User: The target is ribosome-binding factor A from an Actinomycetota bacterium.

Target sequence: MADVARARRLAERIKVLIAESLDRVIKNPDLGMVTITDVRVTPDLAHATVFYTVYGSTDEVNTTIEIMARNTGRIRGEVGRHLQIRVTPTLEFVIDEVPATAASLAALLAEAKARDAEVARLAAEAKYAGEENPYREPKTDDEE

Starting minibinder: SSIKEQVKKLFQELVEQARKGNGLSESLEKLHKRLEKLKKENKGFSKEAKKAVFKILNKVQNELPEKYRKLFLHIFILFLQ

In silico complex, binder last:
């Protein structure tokens, strides 16, 4: 039985492959500004849904949606060449409208500020305690 | 200097802070304010300028810690509107 962990790992590999290859694989000057936001794979590993955001006017977005759909087979072929698995999942491209507003930005910024303040408070407490503190902000967080 | 070059400088400053291991919330707030000021001063952007800036976005997004990527995306979407 295919499992959820395998589907998640495959989805991440597909996301990276598409994000890195989209402009190279689709040679159409009318392709708009595309960002891949998420990929989800069914537990049987047979089907992948690729969520993407397009930035532009309504006409530019509609043109890009058509171009993505028309080139799905070419993109699937490129993904299959790099996955080295027996059967490449089908791909379905789905527009992901990100509702970025002043309110959503303010909320995300407040959350980030709260997290940063908590990290700084913990670091200051460690320094005040006079212990050697190897926990400067983790290097792995900075490299993502 | 051109809009592309001004945006490139702002993003280089952000990436530099990310590499130092600092929390990025204040840097991202500053980035948002500077981008909105730039947008206002130019009364919008040409299609060519938006495409150039968008290429910078995709390069920068991969250099940010995952926990800031959604905030960065919202800043940039609002800037391009």
């Amino acid at each position: 039985m295919a499992d959820v962990a395998r589907a998640r790992r495959l989805a991440e590999r597909i996301k990276v492959l598409i994000a890195e290859s989209l402009d190279r694989v689709i040679k159409n000057p009318d392709l708009g500004m595309v960002t891949i936001t998420d990929v989800r794979v069914t537990p049987d590993l047979a089907h992948a849904t690729v969520f993407y955001t397009v930035y532009g006017s309504t006409d530019e977005v509609n043109t890009t949606i058509e171009i993505m759909a028309r080139n799905t087979g070419r993109i699937r072929g490129e993904v299959g060449r790099h996955l080295q698995i027996r059967v490449t999942p089908t791909l379905e491209f789905v527009i992901d409208e990100v509702p970025a507003t002043a309110a959503s930005l303010a909320a995300l910024l407040a959350e980030a500020k709260a997290r940063d303040a908590e990290v700084a408070r913990l670091a200051a407490e460690a320094k005040y305690a006079g212990e050697e503190n190897p926990y400067r902000e983790p290097k792995t967080d900075d490299e993502e | 200097s051109s809009i592309k070059e001004q945006v490139k400088k702002l993003f280089q400053e952000l990436v530099e802070q990310a590499r130092k291991g600092n929390g990025l919330s204040e840097s991202l707030e500053k980035l948002h304010k500077r981008l909105e000021k730039l947008k206002k001063e130019n009364k919008g952007f040409s299609k060519e300028a938006k495409k150039a800036v968008f290429k910078i976005l995709n390069k920068v997004q991969n250099e940010l810690p995952e926990k800031y990527r959604k905030l960065f995306l919202h800043i940039f979407i609002l800037f391009l509107q």

All structures here are computer models, and the effects on binding are predicted from them rather than measured.

What does Ala18Ser/Leu64Met/Leu78Arg do to the binder?

Reply: Predicted binding is far weaker. The binder's Leu78, in helix 4, rests against the target's Ala100, Thr101 and Leu105, while the other edited positions make no lasting contact. The model cannot place this design reliably, possibly because arginine brings a charge into a largely nonpolar patch.

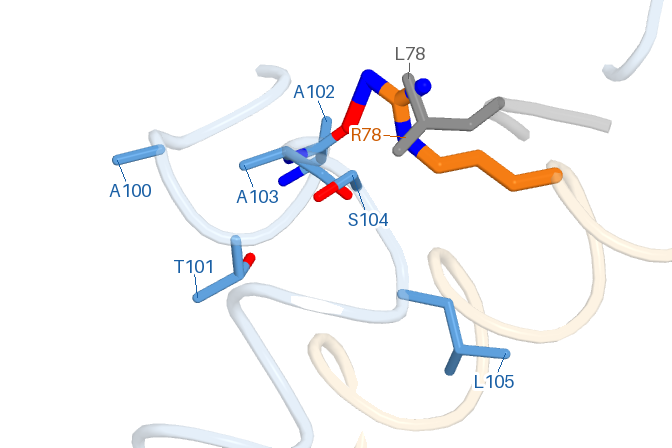
Leu78Arg near target Ala100, Thr101 and Leu105, with the old side chain gray, the new one orange and target residues blue. Only one of the repeated predictions is pictured each time, with dashes for its possible hydrogen bonds; a bond that most other predictions lack is treated as absent in the text.

User: Back on the starting design, what about Glu29Asn/Leu64Gly/Glu66Gln?

Reply: Predicted affinity is much lower. In helix 2, Glu29 lies against target Leu109 and forms a salt bridge with Lys113; neutral Asn29 only grazes Leu109. Gly64 and Gln66 offer little contact. The binder shifts, and its Tyr68 and Lys70 lose their hold on target Asp116 and Leu108.

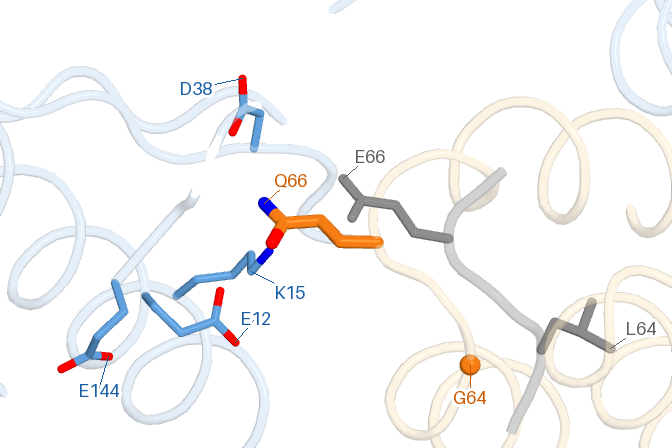
Glu66Gln and Leu64Gly, with target Glu12, Lys15 and Asp38.

User: And Gln61Asn/Pro65Leu/Ile75Val?

Reply: The modelled interface deteriorates. Asn61 gains a hydrogen bond to the backbone of target Ile36, and Val75 still meets target Leu105, so the contacts don't explain the decline. Losing a rigid loop proline or shrinking residue 75 may matter.

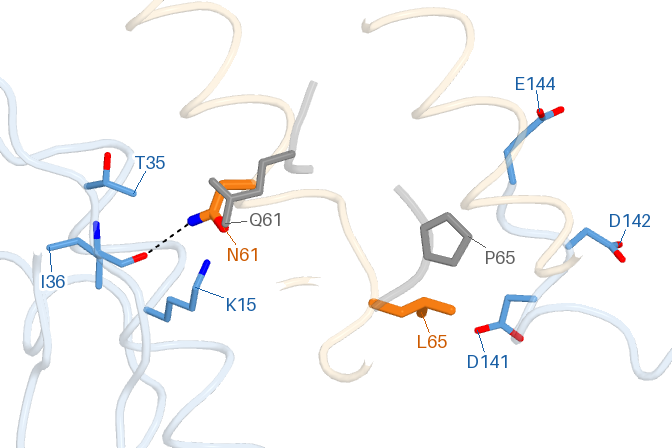
Gln61Asn and Pro65Leu, with target Thr35, Ile36 and Glu144.

User: How does Lys70Ile/His74Val/Ile75Asp fare?

Reply: It is far less likely to bind, by the model, which finds no dependable placement. Originally, Lys70 and His74 contact target Leu108, His74 hydrogen-bonds to target Ser104, and Ile75 covers target Leu105. Burying aspartate against leucine is probably costly, though any of these helix 4 edits could contribute.

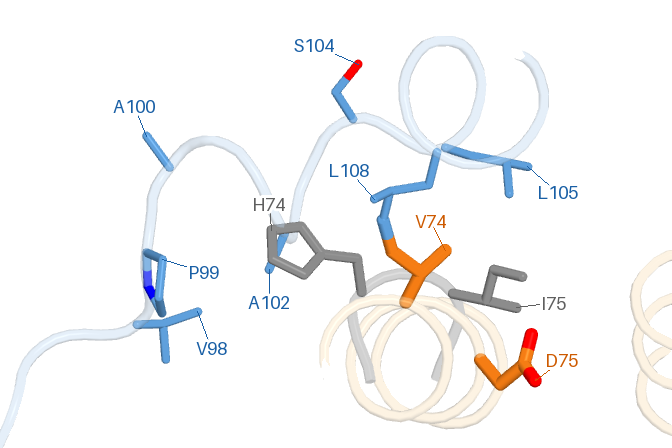
His74Val and Ile75Asp, with target Ser104, Leu105 and Leu108.

User: What happens with Glu29Phe/Phe54His/Leu78Pro?

Reply: Predicted binding is weaker. Phe29 keeps target Leu109 but cannot form the salt bridge, and Pro78, a poor helix former, loses the leucine's contacts. In helix 3, His54 trades packing against target Val34 and Tyr55 for hydrogen bonds to Val34 and Thr35. The binder also shifts position.

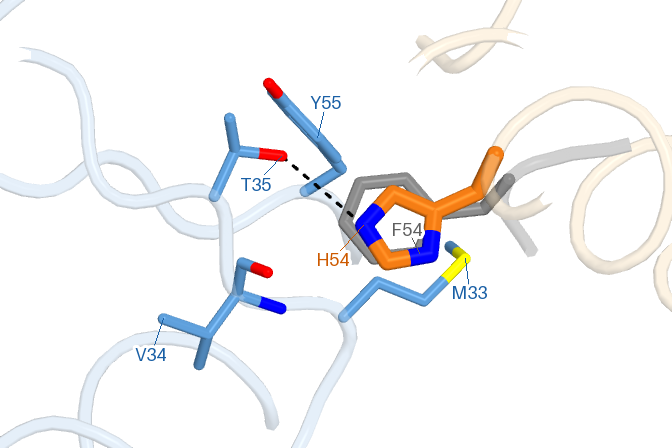
Phe54His, with target Met33, Val34, Thr35 and Tyr55.

User: What about Leu24Arg/Arg69Tyr/Ile75Val?

Reply: This is computed to be unfavorable. Loop residue 24 loses its backbone hydrogen bond to target Asp116, and binder Tyr68 stops leaning on that aspartate. Residue 69 stays peripheral, and Val75 keeps target Leu105, so a looser hold around Asp116 is a plausible cause.

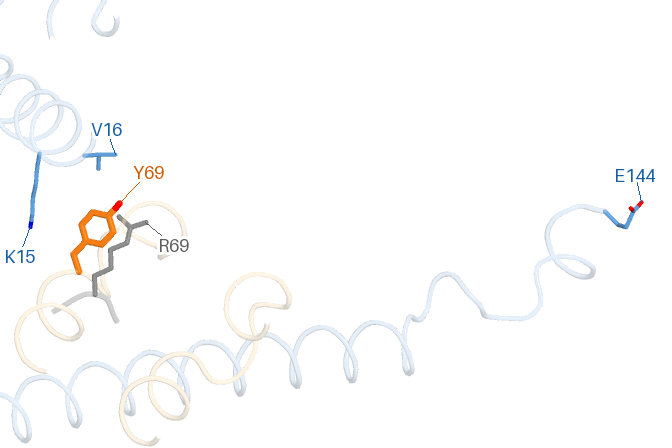
Arg69Tyr, with target Lys15, Val16 and Glu144.

User: And Glu63Asp/Arg69Glu/Leu80Arg?

Reply: Predicted affinity is lower. Asp63 stays off the target, while Glu69 pairs with target Lys15 but approaches the like-charged Glu12. Arg80 keeps target Tyr55 and adds hydrogen bonds to Met33, Thr35 and Thr53. These may not repay the packing that binder His74 and Ile77 lose against target Val98 and Tyr55.

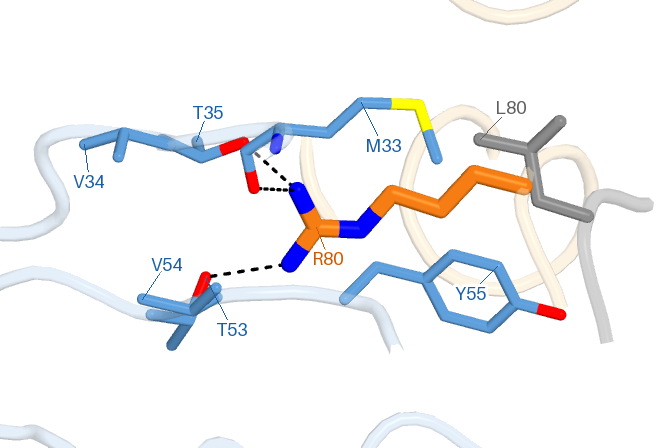
Leu80Arg, with target Met33, Thr35, Thr53 and Tyr55.

User: What does Lys40Glu/Phe54Asn/Asn62Phe do?

Reply: Predicted binding is stronger, and this replaces the start as the running best. Where Asn62 had no stable contact, Phe62 lays its ring against target Lys15, Val16 and Ala19. Asn54 gives up target Tyr55 but keeps Met33, and its amide hydrogen-bonds to Thr35 and the Val34 backbone. Residue 40 is off the interface. Either helix 3 edit could be responsible.

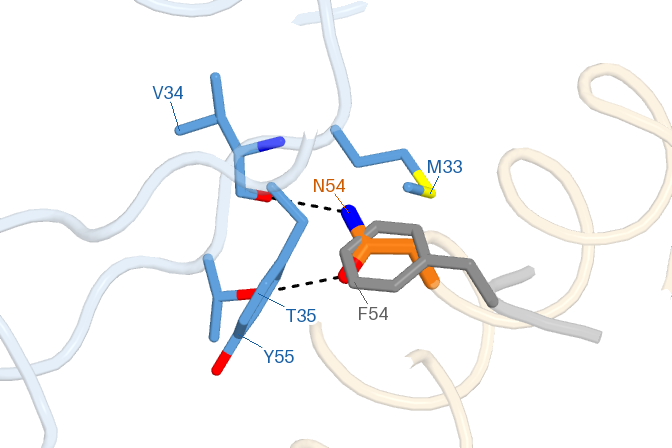
Phe54Asn, with target Met33, Val34, Thr35 and Tyr55.

User: On that design, what about Glu29Lys/Phe62Val/Leu71Lys?

Reply: By the model, it is much less likely to bind, and no reliable complex emerges. Lys29 would probably repel target Lys113, Val62 lacks the ring's reach, and Lys71 puts a charge where leucine nestled against target Leu108 and Leu109.

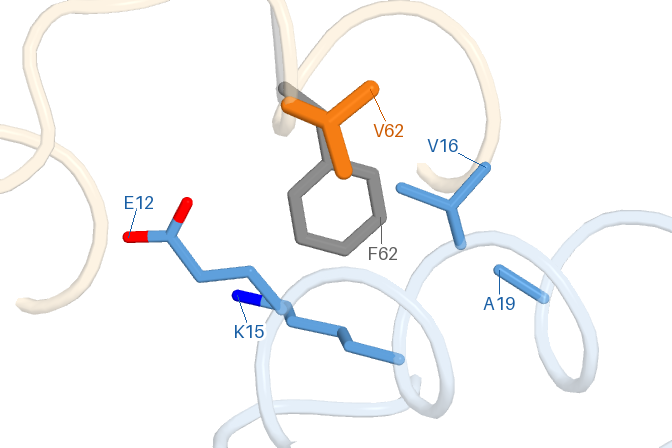
Phe62Val, with target Lys15, Val16 and Ala19.

User: How about Ser25Ala/Gln61Phe/Leu80Phe?

Reply: The modelled interface improves, so all three edits carry forward. Phe61 covers target Thr35 and Thr37 on a strand that glutamine only brushed, and Phe80 reaches target Met33 and Tyr55 where leucine had lost steady contact. Ala25 drops serine's side-chain hydrogen bond to target Asp116 but keeps the backbone one. The added nonpolar contact may outweigh that loss.

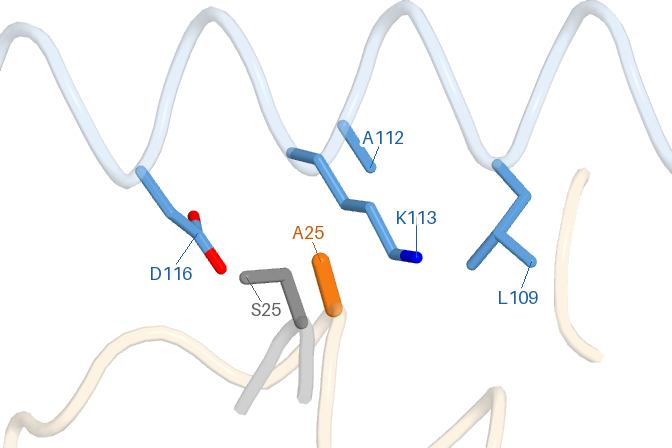
Ser25Ala, with target Ala112, Lys113 and Asp116.

User: What comes of Glu13Ala/Glu66Arg/Phe80Leu?

Reply: Predicted affinity is lower than for the running best. Residue 13 makes no lasting contact, but Arg66 brings a positive charge near target Lys15. Leu80 retains target Tyr55 without Met33, and binder Phe61 slips off target Thr35. Repulsion and lost packing could both contribute.

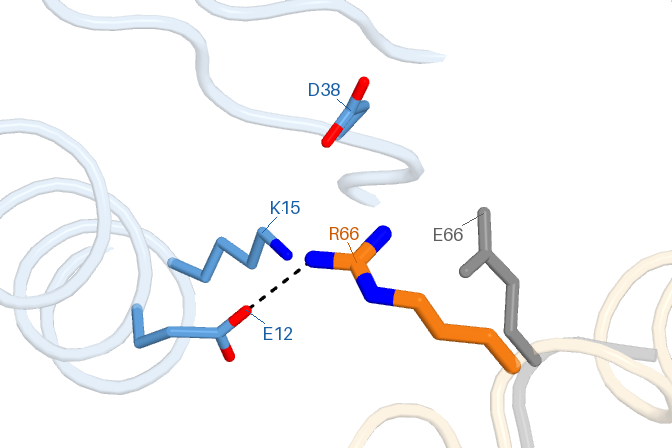
Glu66Arg, with target Glu12, Lys15 and Asp38.

User: And Glu26Asp/Glu36Met/Glu66Arg?

Reply: Predicted binding is about the same, so the running best stands. Residue 26 only skims the target and residue 36 stays clear. Unlike the glutamate, Arg66 forms a salt bridge with target Asp38, perhaps offset by repulsion from Lys15.

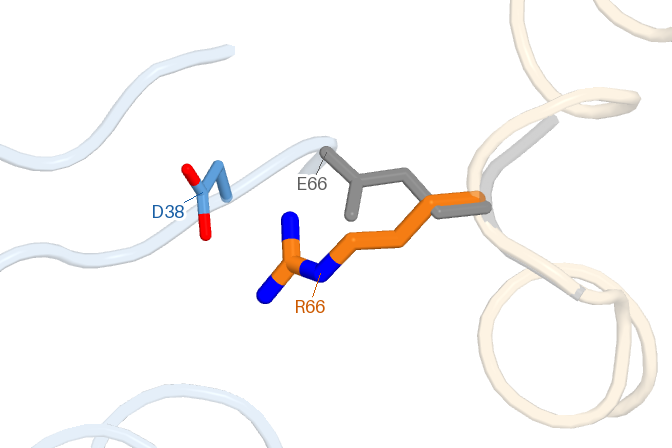
Glu66Arg, with target Asp38.

User: What about Phe45Ile/Leu64Ile/Glu66Arg?

Reply: Predicted affinity is essentially unchanged, and the edits are not kept. Loop positions 45 and 64 have no persistent target contact before or after. Arg66 again meets both the attraction of target Asp38 and the like charge of Lys15.

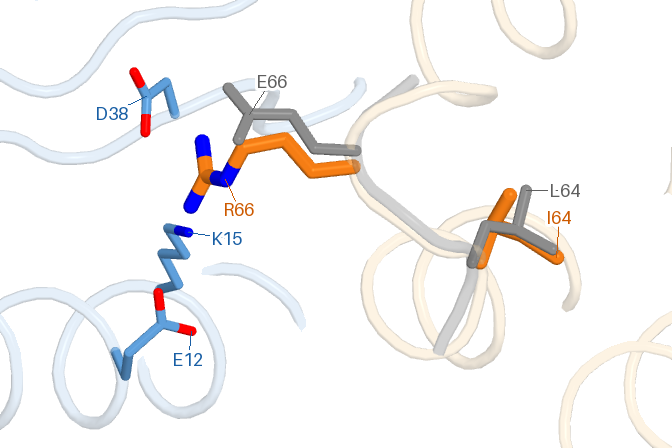
Glu66Arg and Leu64Ile, with target Glu12, Lys15 and Asp38.

User: How does Glu26Asp/Glu66Arg/Phe80Leu do?

Reply: It is computed to be unfavorable. Asp26 and Arg66 hardly reach the target. Leu80 loses target Met33, while binder Phe61 and Ile77 lose target Thr35 and Tyr55. Since the first two edits were tolerated alongside Glu36Met, Phe80Leu is the likeliest cause in this setting.

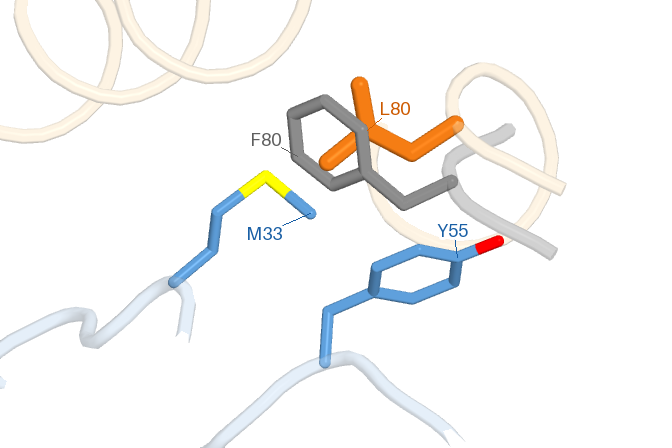
Phe80Leu, with target Met33 and Tyr55.

User: What does Glu26Asn/Leu73Phe/Gln81Met give?

Reply: The modelled interface deteriorates sharply. Leu73 lightly touches the target's strands; Phe73 settles on target Thr37, and neighboring binder His74 loses target Val98. Residues 26 and 81 remain marginal. The ring may crowd helix 4, but these small contact changes don't explain so large a drop.

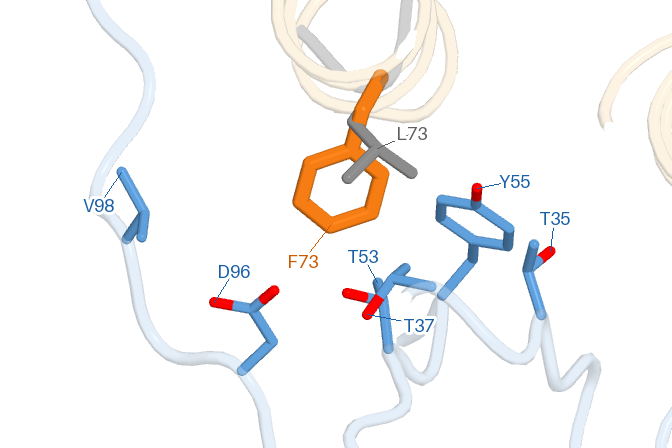
Leu73Phe, with target Thr35, Thr37 and Val98.

User: And Lys47Tyr/Phe61Gly/Leu73Phe?

Reply: Predicted binding is much weaker. Tyr47 loses lysine's hydrogen bond to the backbone of target Pro29. Gly61 gives up target Thr35 and Thr37 and may loosen helix 3. Phe73 now contacts those threonines, but apparently cannot compensate.

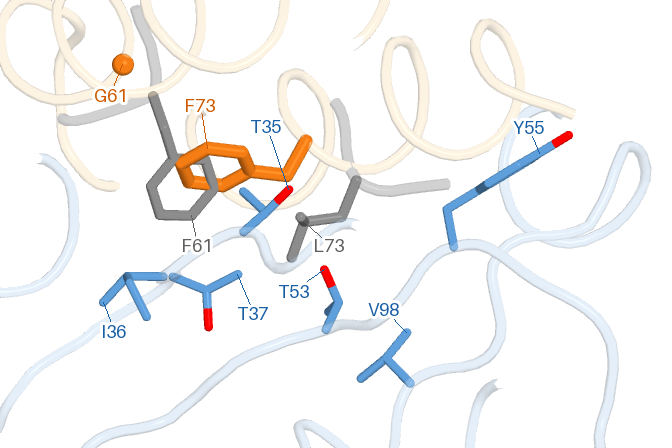
Leu73Phe and Phe61Gly, with target Thr35, Ile36 and Thr37.

User: What about Asn54Phe/Asn58Asp/Ile77Leu?

Reply: It is about as likely to bind, by the model, and the running best stays. Phe54 exchanges a hydrogen bond to target Val34 for packing against Val34 and Tyr55. Asp58 keeps the bond to target Thr35 but loses the one to Val34, while Leu77 matches isoleucine's contacts. Added packing may balance the lost polar bonds.

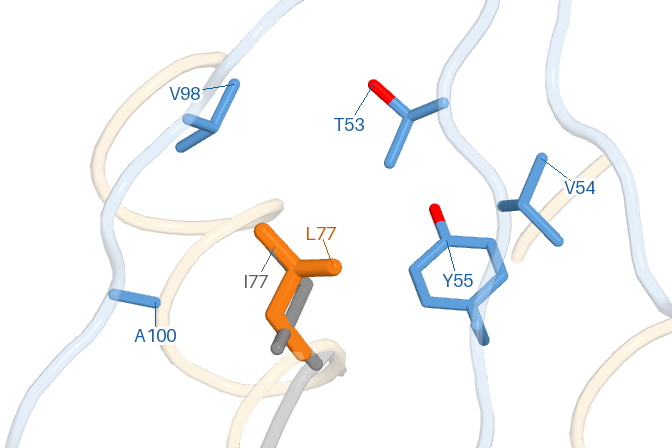
Ile77Leu, with target Thr53, Tyr55, Val98 and Ala100.

User: How does Phe76Tyr/Leu78Phe/Gln81Phe fare?

Reply: Predicted affinity is far lower. Tyr76 and Phe81 both gain contact with target Tyr55, but Phe78 keeps only target Leu105, losing Ala100 and Thr101. The binder moves, and its Asn58 and Tyr68 lose contacts with target Thr35 and Asp116. The end of helix 4 may be too bulky to seat as before.

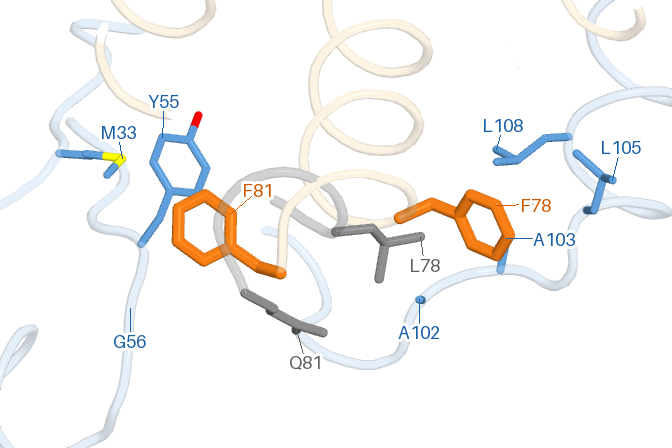
Leu78Phe and Gln81Phe, with target Met33, Tyr55 and Leu105.

User: And Asn22Gly/Leu57Phe/Phe80Leu?

Reply: This is computed to be favorable and becomes the running best. Loop residue 22 stays off the target, Phe57 rests on target Thr35 as leucine did, and Leu80 keeps target Tyr55 without Met33. Elsewhere, binder Lys47, Asn54 and Phe62 gain contacts with target Glu60, Thr35 and Ala19, respectively. The larger residue 57 or a more flexible loop may reseat the binder, though no edit is isolated.

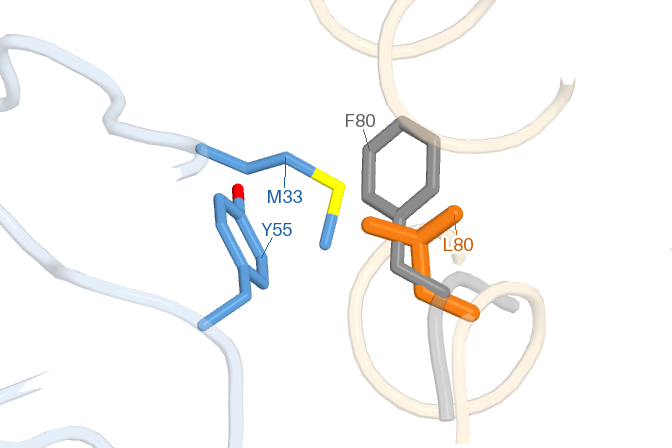
Phe80Leu, with target Met33 and Tyr55.

User: Which design is best overall?

Reply: That one, with predicted binding far stronger than at the start. It carries Asn22Gly/Ser25Ala/Lys40Glu/Phe54Asn/Leu57Phe/Gln61Phe/Asn62Phe, and position 80 is leucine again.

Final sequence: SSIKEQVKKLFQELVEQARKGGGLAESLEKLHKRLEKLKEENKGFSKEAKKAVNKIFNKVFFELPEKYRKLFLHIFILFLQ

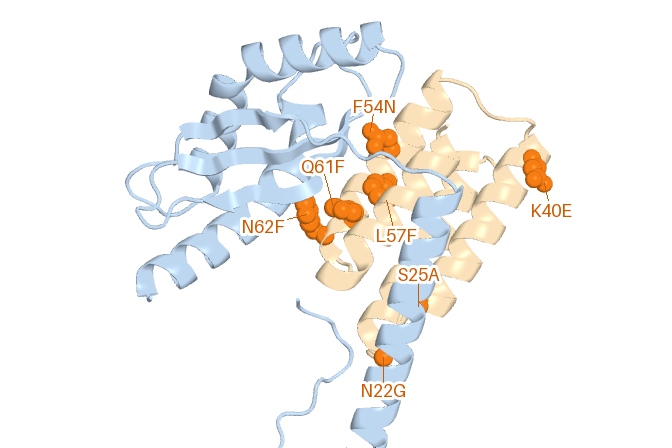
The final complex, with the target pale blue, the binder pale orange and side chains that differ from the start as orange spheres.

User: What does this target want from a binder?

Reply: The predictions favor a nonpolar face on helix 4, with binder Leu71, Ile75 and Leu78 against the target helix bearing Leu105, Leu108 and Leu109. Beside them, His74 hydrogen-bonds to target Ser104, and isoleucine or leucine at 77 covers target Tyr55 and Val98. They also favor keeping binder Glu29 opposite target Lys113, and Tyr68 and the backbone of residues 24 and 25 bonded to target Asp116.

On helix 3, they favor phenylalanines at 57, 61 and 62, covering target Thr35, Thr37 and the patch around Ala19. Asparagines at binder positions 54 and 58 suit the exposed backbone of target Val34, although phenylalanine and aspartate there do about as well together. Position 80 takes leucine or phenylalanine, depending on the accompanying edits.

The predictions disfavor designs with charges at binder positions 71, 75 or 78, proline at 78, glycine at 61, phenylalanine at 73 or 78, or no acidic side chain at 29. Because the edits come in groups, each of these preferences is an inference.